# Minibinder substitutions against Proteasome assembly chaperone 3

The target is Proteasome assembly chaperone 3 from Sordariomycetes.

Target sequence: MTMESATSKTASFSLPLPHSLDNRIYVRLSLKSKALLVFLTTATSEEAGQATPLGSFVYALPDRYNPSQPLSTALCTVEPTIEFTTRMAKLLVRKMGNKRPVYVGNSISFMSTGLGGAVEEEMEGFKAVVVGIMEVLKKWEEEEQEGGQNGIREGVEGLSVSS

Starting binder sequence: MELIVNLTEVLRVFFRNFSSRRARRFFRDLLAMSLDEAGPGAEPRDEDGEVVDSEEFIEAGDEVEEPVFLTLRLDD

The predicted pose of the binder on its target:
Amino acid sequence: MTMESATSKTASFSLPLPHSLDNRIYVRLSLKSKALLVFLTTATSEEAGQATPLGSFVYALPDRYNPSQPLSTALCTVEPTIEFTTRMAKLLVRKMGNKRPVYVGNSISFMSTGLGGAVEEEMEGFKAVVVGIMEVLKKWEEEEQEGGQNGIREGVEGLSVSS
Amino acid sequence: MELIVNLTEVLRVFFRNFSSRRARRFFRDLLAMSLDEAGPGAEPRDEDGEVVDSEEFIEAGDEVEEPVFLTLRLDD
């Protein structure tokens, strides 16, 4: 196993919650050797330090016979969040190239709670989370390629190889 | 920021969807990844905060009646 040392990568970041001044979406992203783990929640400054239930928890995996439609199973269902969570998990399986399963846990509470919650607000949050996740995954992929390529392309540059 | 995972609910879903042997295998893999994610010292705990032995929990399977939780930290 030549690349085992790079089998676990973790990042945490936050994004503004759509239509909110004080709330943020928090994202924990962990790329394991056999799966991608994603945890999503919202919090205010008053909720900092409180433990919050995970929310909906969905497991999605590639379908070799129908790659455009990954399979999914809800491990925990929370009605307000299950649809968002399922879509996120299935999309990420495709974005990862249909090569490994994805787990998504999600307790985001959008500000349009109650009835008539705005589909637009959820779509804005969904897109922002996907963009943030894909930026991290892209950086991790570039680090893997640079490690292999720059080590050989003399001149590198580099160093620390550079760093 | 901390998230609480209800491991009992997750385990029951695996037993609902797979044979007992596969359910335990898949859950064991997920639990290992989640414990690695939660960091050193992370352990499944019951409602009273007492540590639950992972292997005993997994072997009890869908007969587990007590909620068992794992806490994940989003910001290290």
């Amino acid at each position: 196993m030549t690349m085992e040392s790079a089998t676990s990568k973790t990042a945490s970041f936050s994004l503004p919650l759509p239509h909110s001044l004080d709330n943020r979406i928090y994202v924990r992203l962990s790329l394991k050797s056999k799966a991608l783990l994603v945890f999503l929640t919202t919090a205010t400054s008053e909720e900092a330090g409180q433990a919050t239930p995970l929310g909906s928890f969905v497991y999605a995996l590639p379908d070799r016979y129908n790659p455009s439609q990954p399979l999914s199973t809800a491990l925990c269902t929370v009605e307000p969040t299950i649809e968002f969570t399922t879509r996120m998990a299935k999309l990420l399986v495709r974005k990862m190239g249909n090569k490994r399963p994805v787990y998504v846990g999600n307790s985001i509470s959008f500000m349009s709670t109650g009835l008539g919650g705005a589909v637009e607000e959820e779509m804005e949050g969904f897109k922002a989370v996907v963009v943030g996740i894909m930026e991290v995954l892209k950086k991790w992929e570039e680090e893997e390629q640079e490690g292999g390529q720059n080590g050989i392309r003399e001149g590198v540059e580099g160093l620390s190889v550079s760093s | 920021m901390e998230l609480i995972v209800n491991l009992t609910e997750v385990l029951r879903v695996f037993f609902r969807n797979f044979s007992s042997r596969r359910a335990r295998r898949f859950f064991r893999d997920l639990l290992a990844m989640s414990l690695d994610e939660a960091g050193p010292g992370a352990e499944p705990r019951d409602e009273d905060g007492e540590v639950v032995d992972s292997e005993e929990f997994i072997e009890a399977g869908d007969e587990v009646e007590e909620p068992v939780f794992l806490t994940l930290r989003l910001d290290d």

All structures and binding outcomes here are computed predictions, not laboratory measurements.

## 1. Glu2 to Ile

Q: What happens when we change Glu2 to Ile in the binder's first strand?

A: The mutant is expected to be a much stronger binder and becomes the parent sequence. Ile keeps the contact with target Ala51 and the backbone hydrogen bond to Thr52, and adds Gly49. Binder Met1 also gains target Val27 and Arg28. A compact, nonpolar side chain probably suits this target loop.

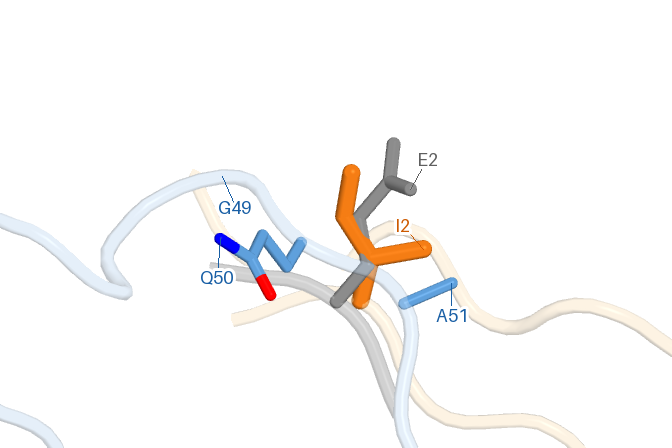
Glu2 to Ile, with the old side chain gray, the new one orange, and target Gly49, Gln50 and Ala51 blue. Here and below, any dashes link polar atoms that lie close in one sampled model; some don't hold up in repeat predictions, and the text doesn't count them.

## 2. Glu37 to Leu

Q: How about Glu37 to Leu in the binder's second helix?

A: It is predicted to impair binding severely, so Glu stays. Glu forms salt bridges with target Arg28 and Lys32 and a hydrogen bond with Ser30. Leu can supply none of these, which may explain why the mutant has no reliable placement.

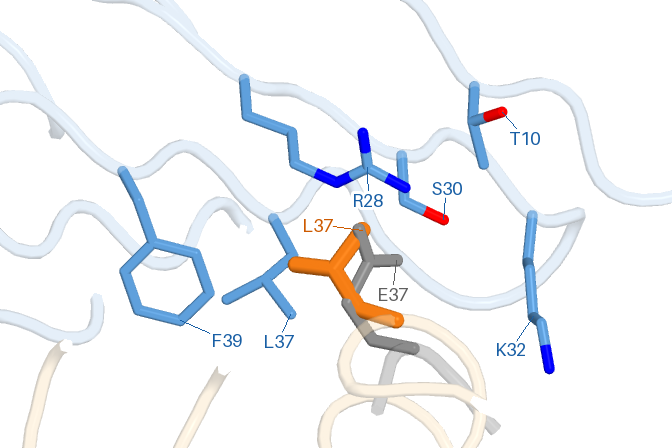
Glu37 to Leu, beside target Arg28, Ser30 and Lys32.

## 3. Leu74 to Lys

Q: What follows from Leu74 to Lys in the binder's tail?

A: The mutant scores far below the parent sequence and is dropped. Leu rests against target Arg28 and Phe39, with its backbone hydrogen-bonded to Arg28. Lys leaves the bound arrangement uncertain, plausibly because it puts a positive charge beside an arginine.

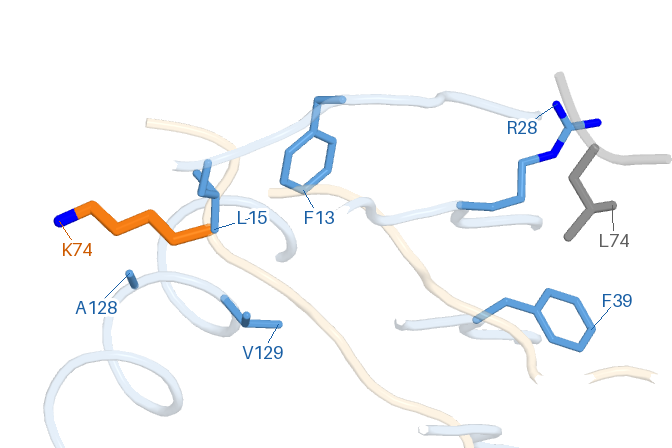
Leu74 to Lys, overlaid on the parent pose, with target Arg28 and Phe39.

## 4. Leu30 to Gly

Q: What does Leu30 to Gly do in the binder's second helix?

A: It is expected to reduce affinity sharply, and Leu is retained. Leu lies against target Phe57 and Tyr103, whereas Gly yields no convincing complex. Removing the side chain probably costs this packing and may loosen the helix.

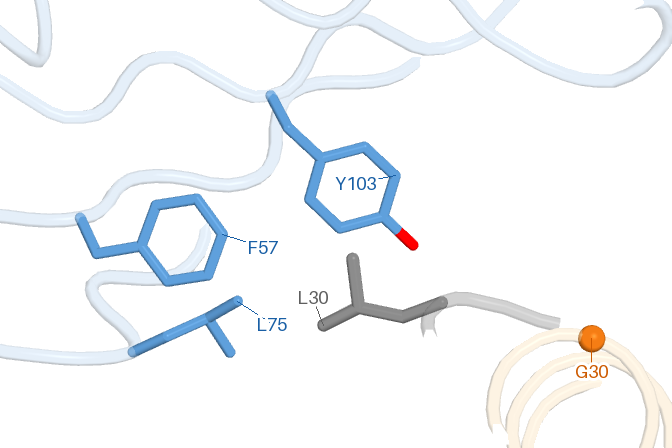
Leu30 to Gly, overlaid on the parent pose, with target Phe57, Leu75 and Tyr103.

## 5. Glu9 to Asp

Q: How does Glu9 to Asp fare in the binder's first helix?

A: The mutant is expected to be a far weaker binder and is set aside. Glu touches target Cys76, while the Asp version cannot be placed reliably. The charge is unchanged, so shorter reach or Asp's lower helix preference may matter, though the contact alone hardly explains so large an effect.

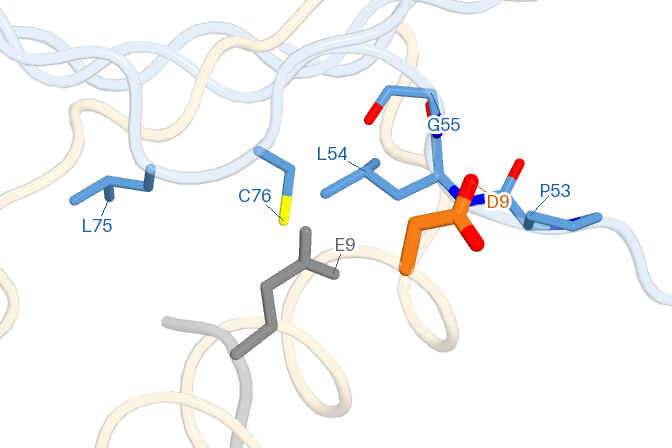
Glu9 to Asp, overlaid on the parent pose, with target Leu75 and Cys76.

## 6. Leu30 to Tyr

Q: Back in the binder's second helix, what about Leu30 to Tyr?

A: This scores far below the parent sequence, so Leu stays. No dependable complex emerges. The space Leu fills beside target Phe57 and Tyr103 seems selective for size, with Gly too small and Tyr perhaps too bulky.

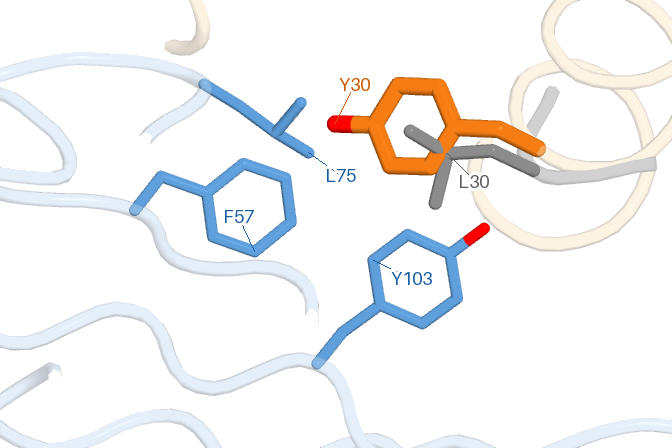
Leu30 to Tyr, beside target Phe57, Leu75 and Tyr103.

## 7. Met33 to Glu

Q: One turn along that helix, what comes of Met33 to Glu?

A: The substitution is predicted to impair binding greatly and is not kept. Met touches target Lys32, Ala35, Leu37 and Tyr103, but Glu retains only Lys32. Despite the nearby lysine, this patch appears to prefer nonpolar packing.

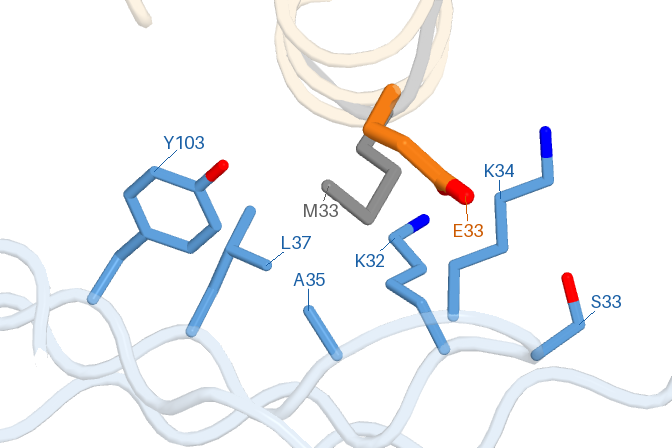
Met33 to Glu, among target Lys32, Ala35, Leu37 and Tyr103.

## 8. Val13 to Ala

Q: What is the effect of Val13 to Ala in the binder's first helix?

A: It is expected to enhance affinity and joins the parent sequence. Both residues touch target Leu75, so the contacts leave the gain unexplained. A smaller side chain may let the helix settle more comfortably, and Ala generally favors helices.

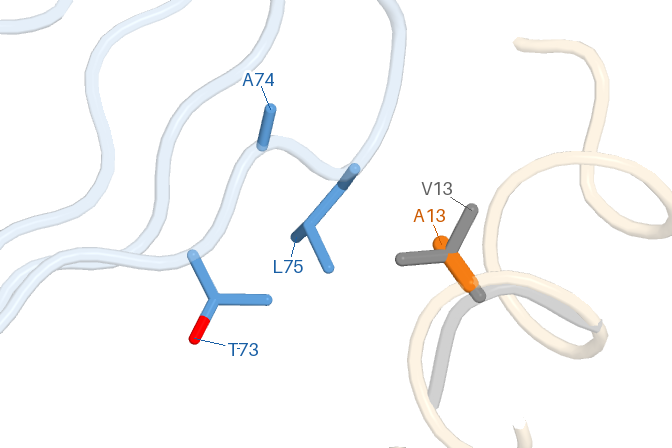
Val13 to Ala, beside target Thr73, Ala74 and Leu75.

## 9. Glu37 to Asp

Q: Where does Glu37 to Asp, in the second helix, leave the binder?

A: It is expected to be a weaker binder, so Glu remains. Asp preserves the hydrogen bond to target Ser30 and the salt bridge to Lys32, but loses the Arg28 bridge and the packing against Lys32. Glu's extra length apparently lets it reach both charges.

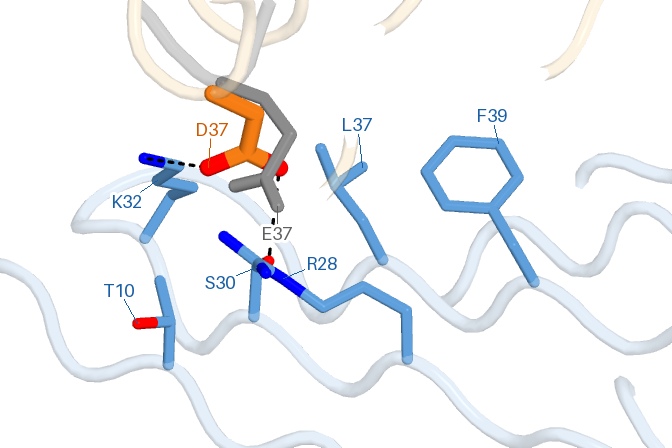
Glu37 to Asp, near target Arg28, Ser30 and Lys32.

## 10. Asp29 to Val

Q: And Asp29 to Val, earlier in the same binder helix?

A: This is expected to reduce affinity steeply and is discarded. Asp leans on target Lys34 and forms a salt bridge with it, while Val leaves the binder's position unresolved. The lost charge and Val's poor fit to helices could both contribute.

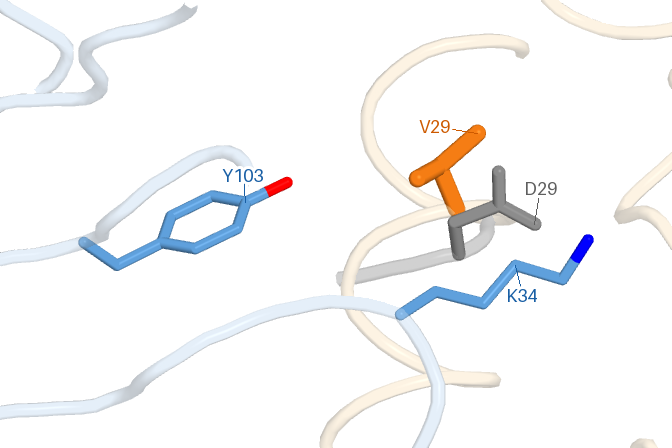
Asp29 to Val, with target Lys34 and Tyr103.

## 11. Met33 to Leu

Q: How does Met33 to Leu, also in the binder's second helix, compare?

A: It scores about level with the parent sequence, which keeps Met. Leu holds target Lys32 and Leu37 but loses Ala35, and binder Glu37 picks up target Leu37. Either nonpolar residue seems adequate. Binder Asp29 also lets go of target Lys34, suggesting that this salt bridge alone does not explain the preceding result.

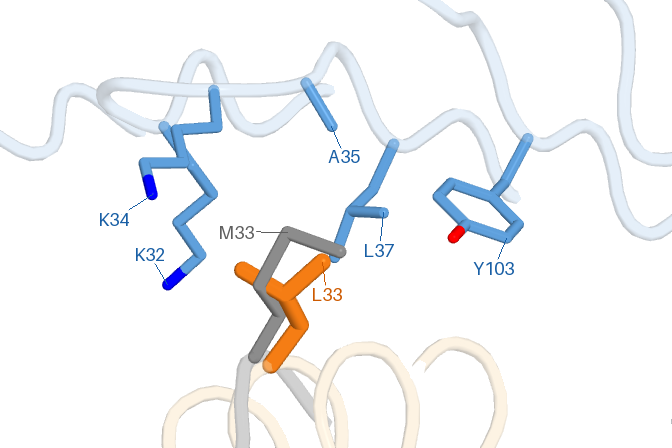
Met33 to Leu, among target Lys32, Lys34, Ala35 and Leu37.

## 12. Leu74 to Ile

Q: What if the binder's tail swaps isomers, Leu74 to Ile?

A: The substitution is predicted to impair binding, and Leu stays. Both residues contact target Arg28 and Phe39, so the partners offer no explanation. Branching closer to the backbone may fit less well.

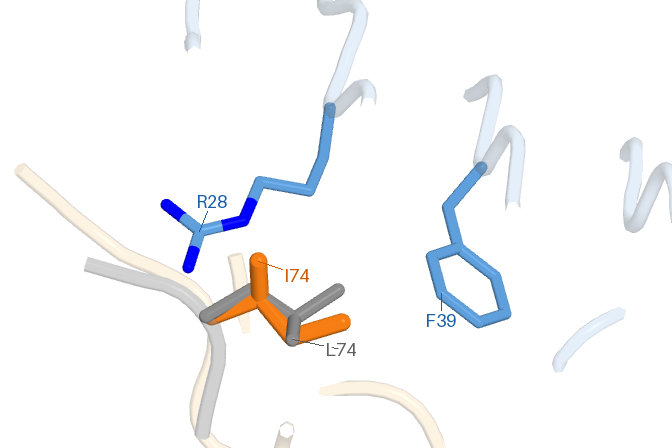
Leu74 to Ile, beside target Arg28 and Phe39.

## 13. Ile2 to Tyr

Q: What does Ile2 to Tyr bring to the binder's first strand?

A: The mutant scores below the parent sequence and is not carried forward. Tyr keeps target Ala51 and Thr52 and adds a backbone hydrogen bond with Gln50, but loses Gly49. Binder Leu3 gains target Thr52, while binder Met1 trades target Val27, Arg28 and Thr41 for Ala48. The lost packing may outweigh the new contacts.

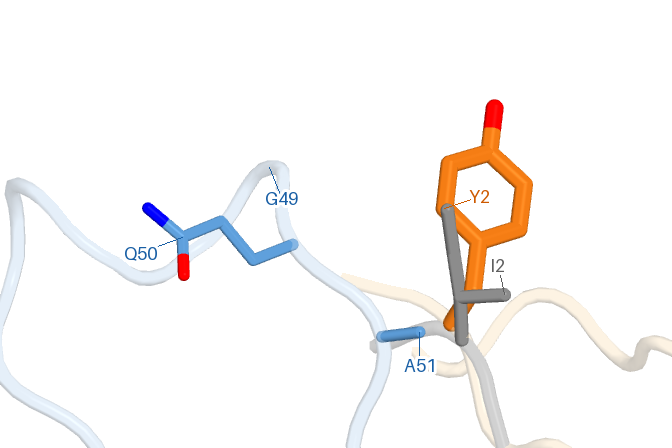
Ile2 to Tyr, near target Gly49, Gln50 and Ala51.

## 14. Glu37 to His

Q: What results from Glu37 to His in the binder's second helix?

A: It is expected to reduce affinity, so Glu is kept. His touches target Thr10 in place of Arg28, Ser30 and Lys32. The binder shifts, rearranging its Met1 contacts and bringing its Phe14 against target Tyr103. Losing the charged network is the likely cost.

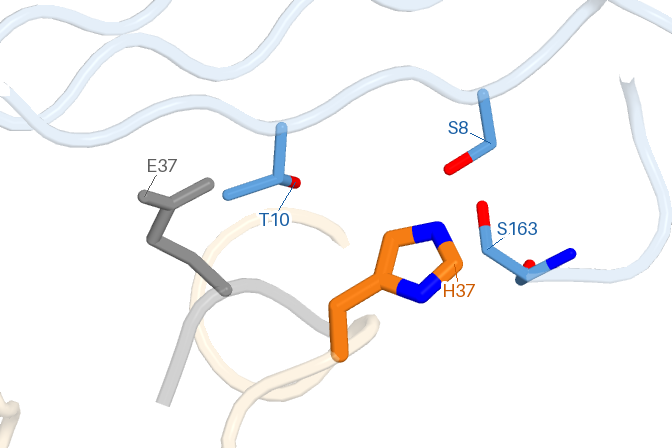
Glu37 to His, with the parent overlaid on the new pose, near target Ser8, Thr10 and Ser163.

## 15. Phe26 to Ile

Q: How does Phe26 to Ile play out in the binder's second helix?

A: It is predicted to improve binding and enters the parent sequence. Phe only grazes target Tyr59 and Tyr103, whereas Ile sits against Tyr59. The smaller, branched side chain probably matches this surface more closely.

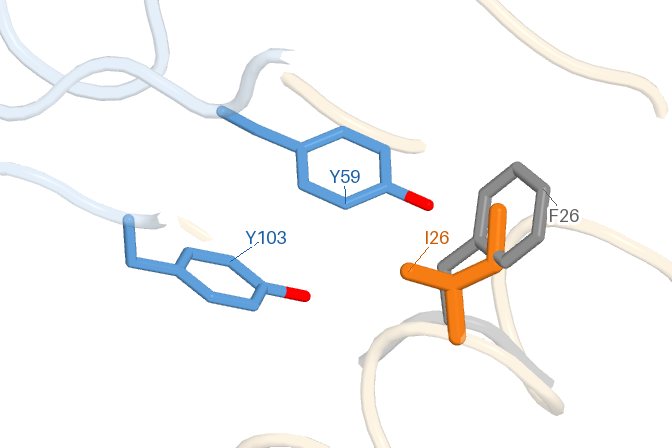
Phe26 to Ile, beside target Tyr59 and Tyr103.

## 16. Ala13 to Phe

Q: What happens with Ala13 to Phe in the binder's first helix?

A: The mutant is expected to be a much weaker binder, so Ala remains. Ala touches target Leu75, but Phe gives no trustworthy arrangement. Crowding is a reasonable inference, consistent with Ala outscoring Val.

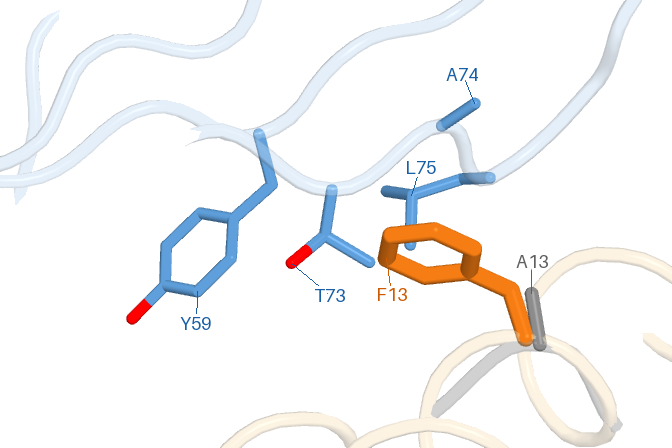
Ala13 to Phe, overlaid on the parent pose, with target Tyr59, Thr73 and Leu75.

## What this target wants from a binder

The best design combines Glu2 to Ile, Val13 to Ala and Phe26 to Ile, and scores far above the start, with a confidently predicted interface.

Final binder sequence: MILIVNLTEVLRAFFRNFSSRRARRIFRDLLAMSLDEAGPGAEPRDEDGEVVDSEEFIEAGDEVEEPVFLTLRLDD

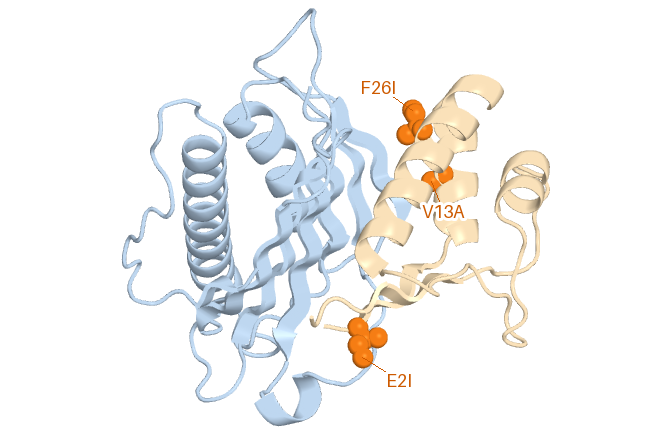
The whole final complex, with the target pale blue, the binder pale orange and side chains that differ from the start as orange spheres.

The predictions favor a binder strand whose backbone pairs with target Thr52 and Leu54, with Ile at binder position 2. Elsewhere they favor carefully sized nonpolar side chains: binder Ala13 against target Leu75, binder Ile26 against target Tyr59, binder Leu30 against target Phe57 and Tyr103, binder Met33 or Leu33 against target Leu37, and binder Leu74 against target Arg28 and Phe39.

They also favor acids, with binder Glu37 spanning target Arg28 and Lys32, binder Asp29 near target Lys34, and binder Glu9 beside target Cys76. In the binder, they disfavor aromatic rings at positions 2, 13, 26 and 30, Gly at 30, Glu at 33, Lys or Ile at 74, shorter acids at 9 and 37, and replacing the acids at 29 and 37 with uncharged residues.